# Reshaping a minibinder against an Asgard HxlR-type protein

The surface covered by the binder was a largely hydrophobic stretch of an HTH hxlR-type domain-containing protein from the Asgard group. It comprised the target's N-terminal segment and much of its C-terminal helix, with charged residues around the rim. All structures and binding effects described here were computed, not measured in a laboratory.

Target sequence: MMELDVTFFVRPAVWVVLKELSWGDRFEHDLSGKVEKEIDSTSMPFGEVADKLVGSEICYRFKGGEGNPYLTLTEKGWTITEKLLAIEDILKDWT

Starting binder sequence: MTKEEFKERLRKKYEELLEKAKNPENATPEEKRFGRKLYRVLSELVREGSEIVGEPFPEEIEKAEEEGEIEKALVKLLELLAPLVEAIAILA

Folding the sequences together gives this model.
Amino acid sequence: MMELDVTFFVRPAVWVVLKELSWGDRFEHDLSGKVEKEIDSTSMPFGEVADKLVGSEICYRFKGGEGNPYLTLTEKGWTITEKLLAIEDILKDWT
Amino acid sequence: MTKEEFKERLRKKYEELLEKAKNPENATPEEKRFGRKLYRVLSELVREGSEIVGEPFPEEIEKAEEEGEIEKALVKLLELLAPLVEAIAILA
């Protein structure tokens, strides 16, 4: 019964994925590996993260040359990602 | 600096920002200017995020904004977005 809420976007796994996608489209398995590498605790499985990003239209999912799924940022996804990056810059400058 | 050291410094600064927003009489003019800058960006994130997920903008924050109580709005935003510290530390 839980719905996606605004705090989803500040979860570490989501931030890792969005920041990676700001550099270009990525295979889901590469994103999953990056999340596993960067985040020791997994409160939300990567599959759920990816599904929520696609379901909220932050990402598009498409198949690459070997049928492996890729994610790309939509226009909506870029808008939210740019705000997250701006907040990161502000907080890093303060720290 | 290690990720853990950076994360701890960032967490301490986040807590300090929260304390200054709760007690603005203890904030310097520079800290107040920084707080307003941060408030604007955090509010925009939550407003846009709410639209994306189809939820209304959080009522407690909206009320504080309408009453011109920007420090109170910032407190609520910082409390809502507390996971930001861990997320940013990972990307450092």

The 92-residue binder laid helix 1 against the target's C-terminal tip, helix 2 along the helix leading to that tip, and helix 4 over target Val10, Pro12 and Trp15. Each variant was built on, and compared with, the best design so far. Residues below belong to the binder unless assigned to the target.

## Leucine 17 to alanine, phenylalanine 34 to lysine, alanine 82 to isoleucine, glutamate 86 to isoleucine

Once these substitutions were introduced, the binder became a far weaker predicted binder. Leu17 and Phe34 had both covered target Trp94, with Phe34 also reaching target Ile90. In helix 4, Glu86 had met target Pro12, while Ala82 had no steady partner. Stripping hydrophobic cover from the tryptophan was plausibly costly, but the variant could not be placed reliably, leaving its contacts unknown.

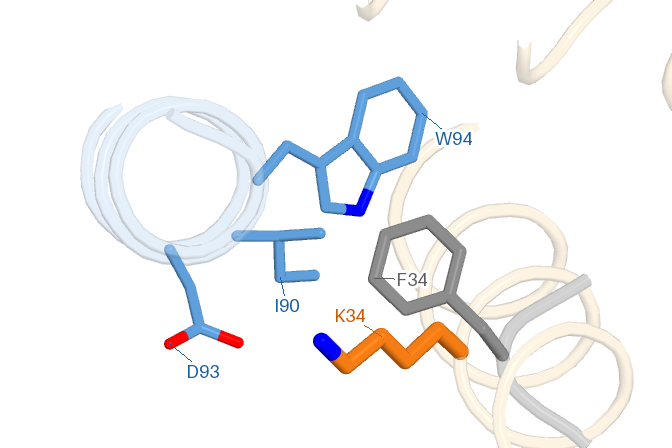
Phenylalanine 34 to lysine near target Ile90, Asp93 and Trp94, with the old side chain gray, the new one orange and target residues blue. Throughout, dashed lines are the polar contacts of just the one model drawn; the text counts only contacts that most of the models share.

## Serine 50 to phenylalanine, proline 83 to asparagine

The predicted affinity of this variant, set against the starting design, came out far behind. Phe50 rested on target Val6, which serine had only grazed, but polar Asn83 kept little of the proline's contact with target Val10. Leu45 and Ile52 also lost target Ile80, suggesting that helix 2 had shifted.

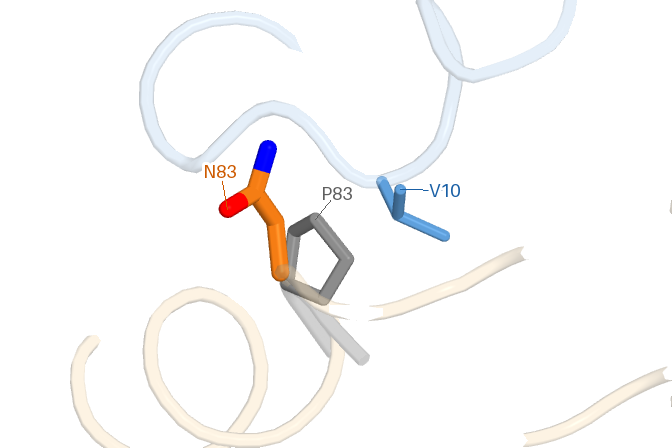
Proline 83 to asparagine beside target Val10.

## Leucine 38 to methionine, glutamate 44 to aspartate

Predicted affinity following these helix 2 substitutions turned out higher, and both were carried forward. Met38 preserved the hydrophobic contact with target Leu91. The shorter Asp44 formed a salt bridge with target Lys83, which glutamate had merely leaned against, and Lys13 gained a hydrogen bond to the backbone of target Trp94. These polar links may have helped, although neither substitution was isolated.

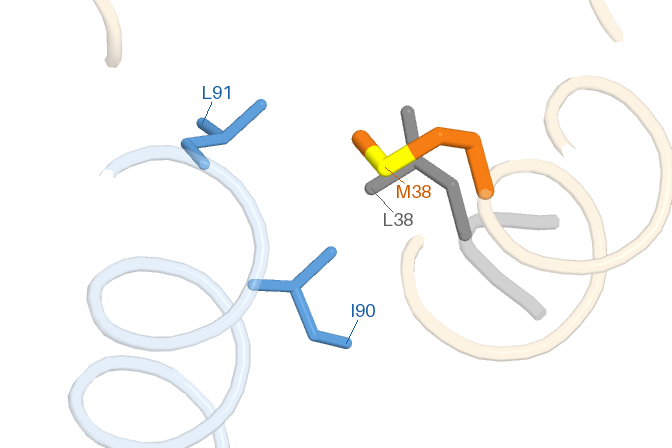
Leucine 38 to methionine near target Ile90 and Leu91.

## Leucine 10 to histidine, leucine 42 to tyrosine, leucine 80 to methionine, leucine 91 to valine

With these four leucines replaced, the binder became weaker in the prediction. His10 and Tyr42 still met target Leu91 and Ile87, respectively, and Val91 retained target Trp15, Val16 and Lys19. Met80 only brushed target Thr7, where leucine had sat firmly. Phe6 lost target Lys92 and Thr95, so the more polar histidine may have unsettled helix 1.

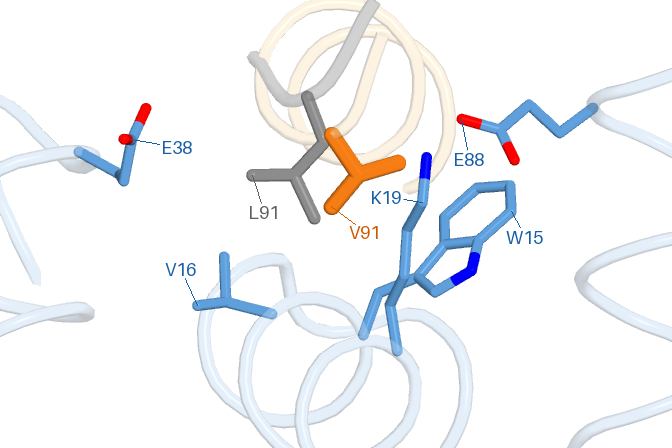
Leucine 91 to valine near target Trp15, Val16, Lys19, Glu38 and Glu88.

## Phenylalanine 34 to isoleucine, methionine 38 to leucine, glycine 68 to glutamate, leucine 80 to methionine

This variant's computed affinity came out ahead, making it the best design so far. Ile34 kept target Trp94 but released target Ile90, which the restored Leu38 took up in place of target Leu91. Glu30 and Glu31 also settled against the tryptophan, and Met80 exchanged target Thr7 for the more hydrophobic Val10. Glu68 had no steady partner, though replacing glycine may have stabilized helix 4. The gain came despite losing the Asp44 salt bridge and the Lys13 hydrogen bond.

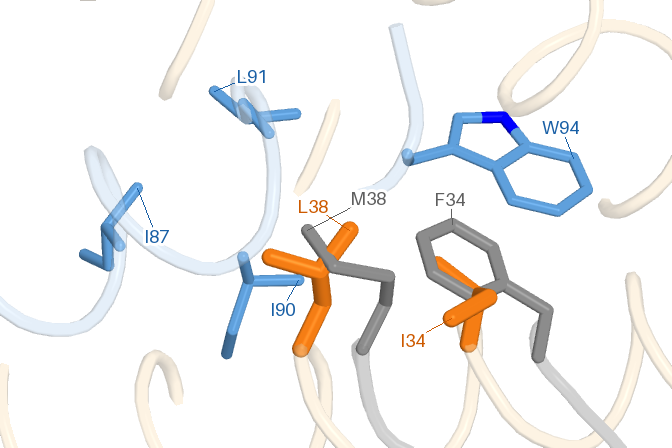
Phenylalanine 34 to isoleucine and methionine 38 to leucine near target Ile87, Ile90, Leu91 and Trp94.

## Serine 43 to alanine, serine 50 to threonine

Modelled affinity after these helix 2 substitutions turned out lower. Position 43 stayed clear of the target, while threonine's extra methyl made fuller contact with target Val6. However, Met80 lost target Val10, and Leu84 lost its backbone hydrogen bond to that residue. Added bulk at position 50 may have nudged helix 4 aside.

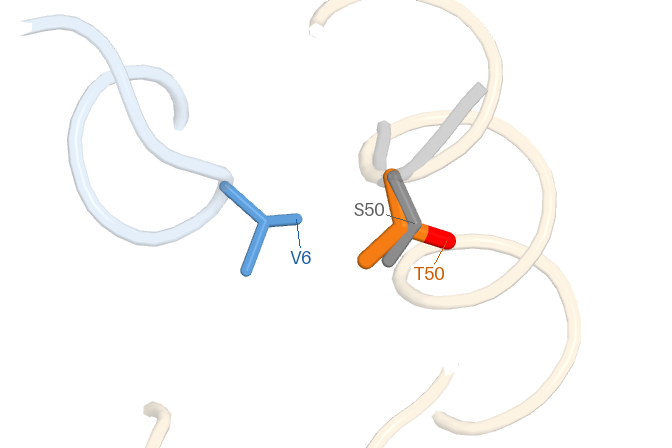
Serine 50 to threonine beside target Val6.

## Isoleucine 34 to lysine, valine 41 to isoleucine, proline 83 to valine, leucine 84 to isoleucine

Once these substitutions were made, the binder was predicted to be much weaker. Lys34 stayed against target Trp94 and hydrogen-bonded to the backbone of target Asp93, Ile41 kept valine's partners, and Val83 pressed on target Pro12. Ile84, however, lost target Ile87 and the backbone bond to target Val10, perhaps because a β-branched side chain fitted poorly there. Phe6, Arg9 and Leu10 all released target Thr95.

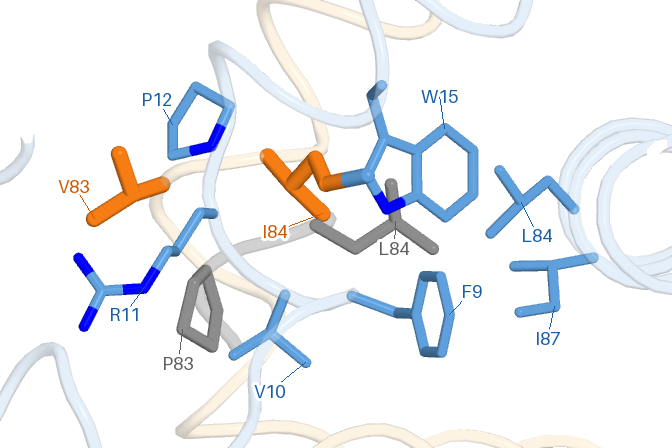
Leucine 84 to isoleucine and proline 83 to valine near target Val10, Pro12, Trp15 and Ile87.

## Leucine 18 to valine, lysine 22 to arginine

The expected affinity of this variant came out about even, and it was not kept. Neither helix 1 position had a steady target contact before or after, consistent with conservative changes outside the interface mattering little.

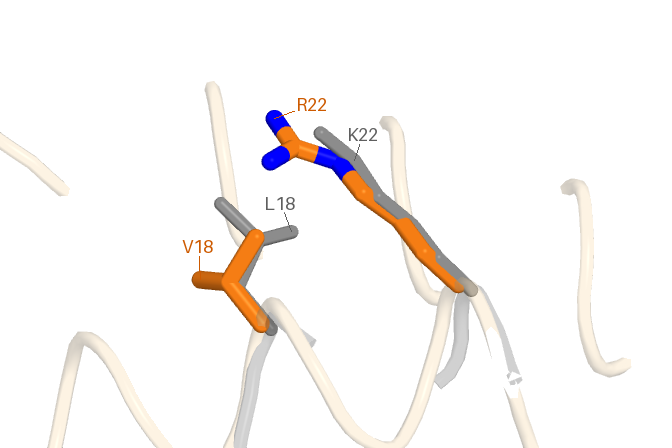
Leucine 18 to valine and lysine 22 to arginine, with no target residue close enough to draw.

## Lysine 13 to isoleucine, leucine 38 to isoleucine, glutamate 48 to methionine, isoleucine 52 to lysine

Predicted affinity following these substitutions turned out far lower. Ile52 had nestled among target Phe9, Ile58, Lys76 and Ile80. Lysine kept the phenylalanine and bonded to the backbone of target Ser56, but abandoned both isoleucines and brought positive charge close to target Lys76, a likely penalty. Ile13 and Ile38 each reached target Leu91, and Met48 moved from target Thr79 to Ile80 and Lys83, while helix 1 lost target Thr95.

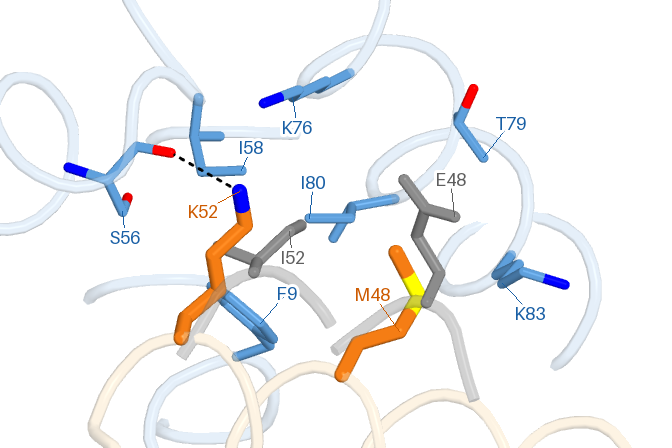
Isoleucine 52 to lysine and glutamate 48 to methionine near target Phe9, Ser56, Ile58, Lys76, Ile80 and Lys83.

## Glutamate 71 to aspartate, leucine 81 to alanine

With this helix 4 pair introduced, the modelled binder became weaker. Position 71 had no steady partner in either form. Leu81 had reached target Ile87, whereas alanine only skimmed target Val10, which Met80 lost. Reduced hydrophobic contact could account for the decline, although Tyr14 and Leu38 both gained target Leu91.

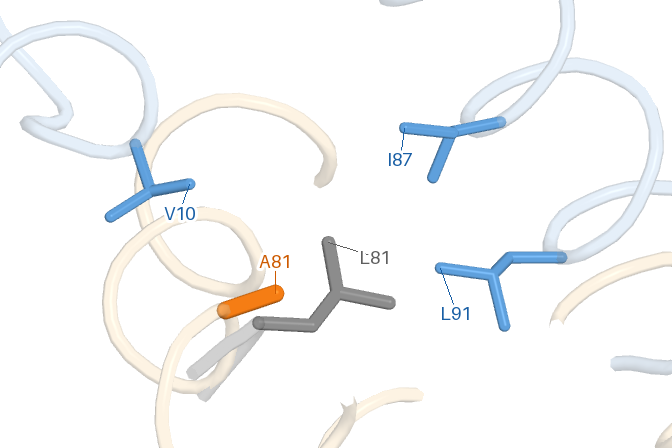
Leucine 81 to alanine near target Val10, Ile87 and Leu91.

## Phenylalanine 6 to tyrosine, lysine 37 to valine

This variant's predicted affinity came out behind the best design so far. Val37 preserved the contact with target Ile90, but Tyr6 held only target Lys92, where phenylalanine had also held Thr95. The added hydroxyl may have suited the target's tip poorly, and Glu30 also slipped off target Trp94.

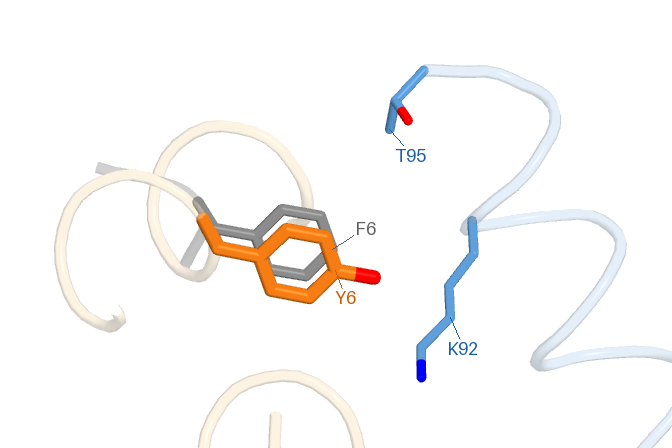
Phenylalanine 6 to tyrosine beside target Lys92 and Thr95.

## Leucine 10 to valine, leucine 91 to lysine

Computed affinity after these substitutions turned out much lower. Lys91 formed a salt bridge with target Glu38 and met target Trp15, but gave up leucine's contact with target Val16. The shorter Val10 no longer reached target Leu91, and Phe6 and Lys13 lost target Thr95. The charge pair apparently could not repay losses at both ends of the interface.

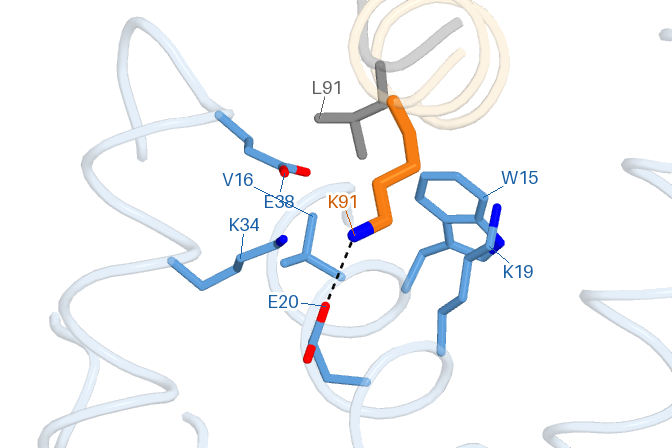
Leucine 91 to lysine near target Trp15, Val16, Lys19 and Glu38.

## Leucine 10 to methionine, glutamate 55 to glutamine

Once this pair was introduced, the binder became far weaker in the prediction. In the loop after helix 2, Gln55 replaced a like-charge encounter with target Asp5 by hydrogen bonds to that residue and the backbone of target Val6, which looked favorable. Met10 kept target Leu91 but lost target Thr95, as did Phe6 and Arg9. Loosening of helix 1 seemed the likelier cause.

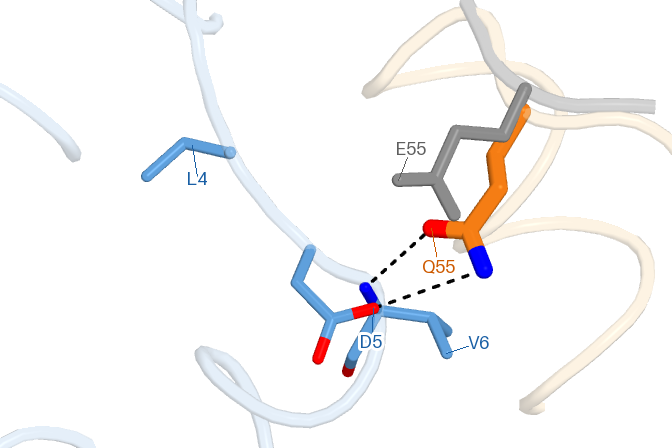
Glutamate 55 to glutamine near target Leu4, Asp5 and Val6.

## Leucine 81 to phenylalanine, proline 83 to tyrosine

The modelled affinity of this doubly aromatic variant came out far behind. Phe81 left target Ile87 for Thr7 and Val10, and Tyr83 also bore on that valine, which proline had touched lightly. The rings probably crowded the site, since Met80 lost target Val10 and Leu84 lost its backbone bond to it.

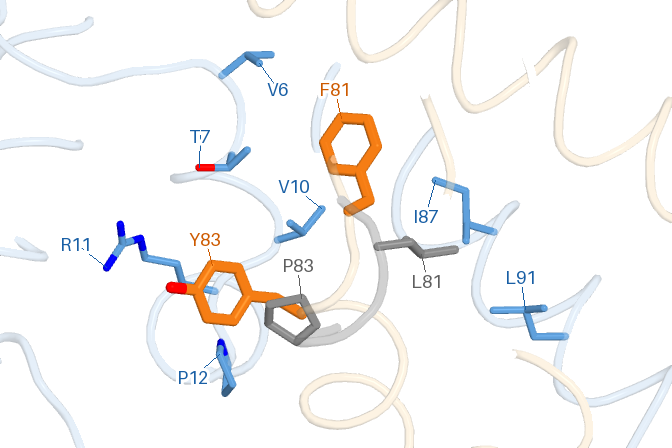
Leucine 81 to phenylalanine and proline 83 to tyrosine near target Thr7, Val10, Pro12 and Ile87.

## Leucine 42 to threonine, leucine 81 to valine

Predicted affinity following these substitutions was essentially unchanged, and they were not kept. Thr42 still met target Ile87, while Val81 moved from that residue to target Val10. Val41 gained target Ala86 and Ile90, perhaps offsetting the smaller side chains and the contacts lost by Leu10 and Met80.

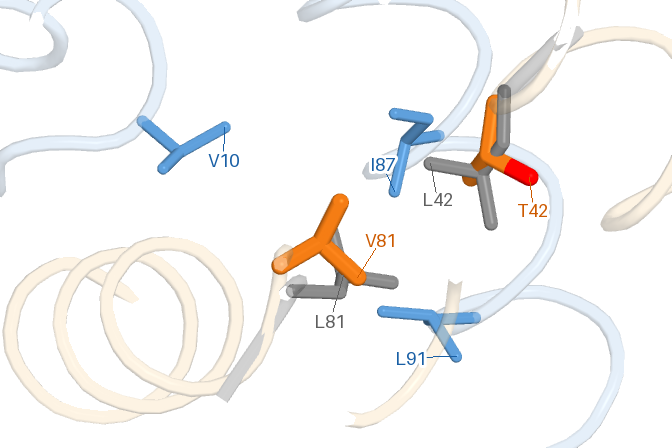
Leucine 81 to valine and leucine 42 to threonine near target Val10, Ile87 and Leu91.

## Valine 46 to alanine, leucine 91 to valine

With both side chains shortened, the binder was expected to be weaker. Ala46 scarcely reached target Val6, which valine had covered. Val91 traded target Val16 for Trp15 while keeping target Glu38, and Met80 lost target Val10. Thinner hydrophobic packing was a reasonable explanation.

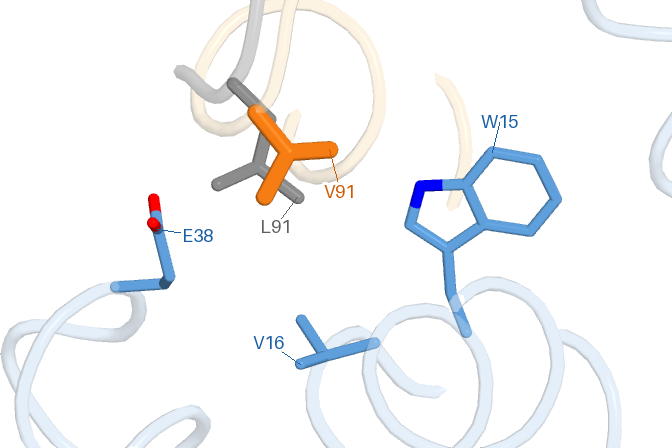
Leucine 91 to valine near target Trp15, Val16 and Glu38.

## Leucine 38 to valine, valine 46 to threonine, glutamate 48 to isoleucine, leucine 91 to arginine

This variant's computed affinity came out far behind. Val38 and Thr46 retained only glancing contact with target Ile90 and Val6, respectively, although Ile48 spread from target Thr79 onto Ile80 and Lys83. Arg91 formed salt bridges with target Glu20 and Glu38, but also approached target Lys19 and Lys34. Those mixed charges probably offered too little to offset the weakened helix 2 contacts.

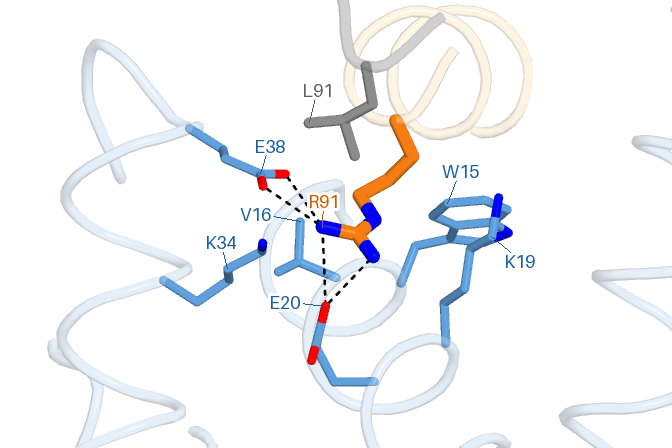
Leucine 91 to arginine near target Trp15, Lys19, Glu20, Lys34 and Glu38.

## Leucine 81 to alanine, isoleucine 90 to glutamate

Predicted affinity after this helix 4 pair turned out higher, making it the best design so far. Ala81 again gave up target Ile87, and Tyr14 and Leu38 again gained target Leu91. Lys13 recovered its bond to the backbone of target Trp94, though it and Leu10 released target Thr95. Ile90 had only grazed target Glu38, and glutamate had no steady partner. Because Ala81 had fared worse alongside Asp71, a polar residue at this seemingly exposed edge may have made the difference, but the contacts did not settle it.

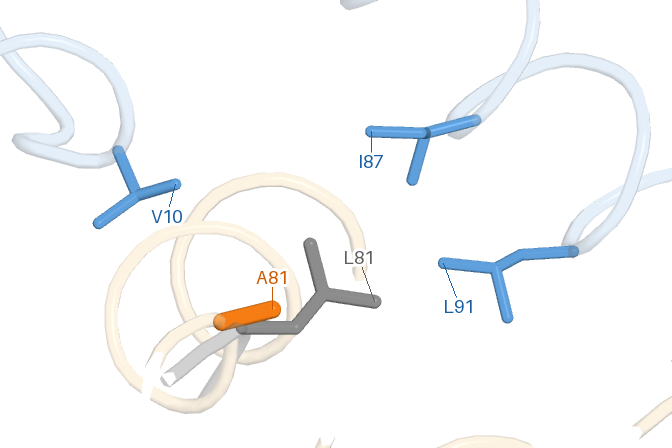
Leucine 81 to alanine near target Val10, Ile87 and Leu91.

## Serine 43 to alanine, glutamate 71 to aspartate

Once these substitutions were introduced, the binder was predicted to be neither tighter nor weaker, and they were not kept. Neither position held the target before or after. This hinted that their earlier partners, Thr50 and Ala81, had caused those declines, although the background design had since changed.

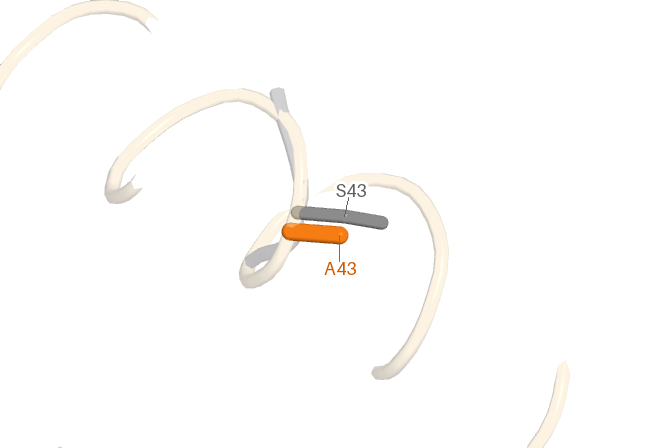
Serine 43 to alanine, with no target residue close enough to draw.

## The resulting design

The best design overall carried phenylalanine 34 to isoleucine, glutamate 44 to aspartate, glycine 68 to glutamate, leucine 80 to methionine, leucine 81 to alanine and isoleucine 90 to glutamate. It was predicted to bind far better than the start, with a confidently modelled interface.

Final binder sequence: MTKEEFKERLRKKYEELLEKAKNPENATPEEKRIGRKLYRVLSDLVREGSEIVGEPFPEEIEKAEEEEEIEKALVKLLEMAAPLVEAIAELA

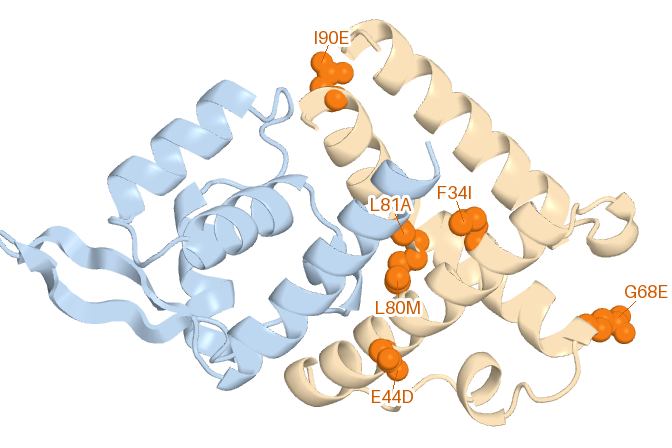
The whole final complex, with the target pale blue, the binder pale orange and side chains that differ from the start as orange spheres.

## What this target wants from a binder

The predictions favored close hydrophobic packing along all three contacting helices, though grouped substitutions left individual preferences as inferences. At the target's tip, they favored Phe6 against target Lys92 and Thr95, Leu10 against target Leu91, and Leu17 and Ile34 around target Trp94. Every variant in which Phe6 lost that threonine fared worse.

Along helix 2, they favored aliphatic side chains: Leu38, Val41 and Leu45 along the target's C-terminal helix, Val46 on target Val6, and Ile52 among target Phe9, Ile58 and Ile80. A small Ser50 and an acidic Asp44, facing target Lys83, completed that helix.

On helix 4, they favored Met80, Pro83 and Leu84 around target Val10 and Pro12, with Leu84's backbone hydrogen bond intact, and Leu91 near target Trp15. Position 81 could be small when position 90 was glutamate.

The predictions argued against lysine at binder positions 34 and 52, aromatic crowding around target Val10, and replacing binder Leu10, Pro83 or Leu91. New salt bridges and hydrogen bonds generally failed to make up for lost hydrophobic fit.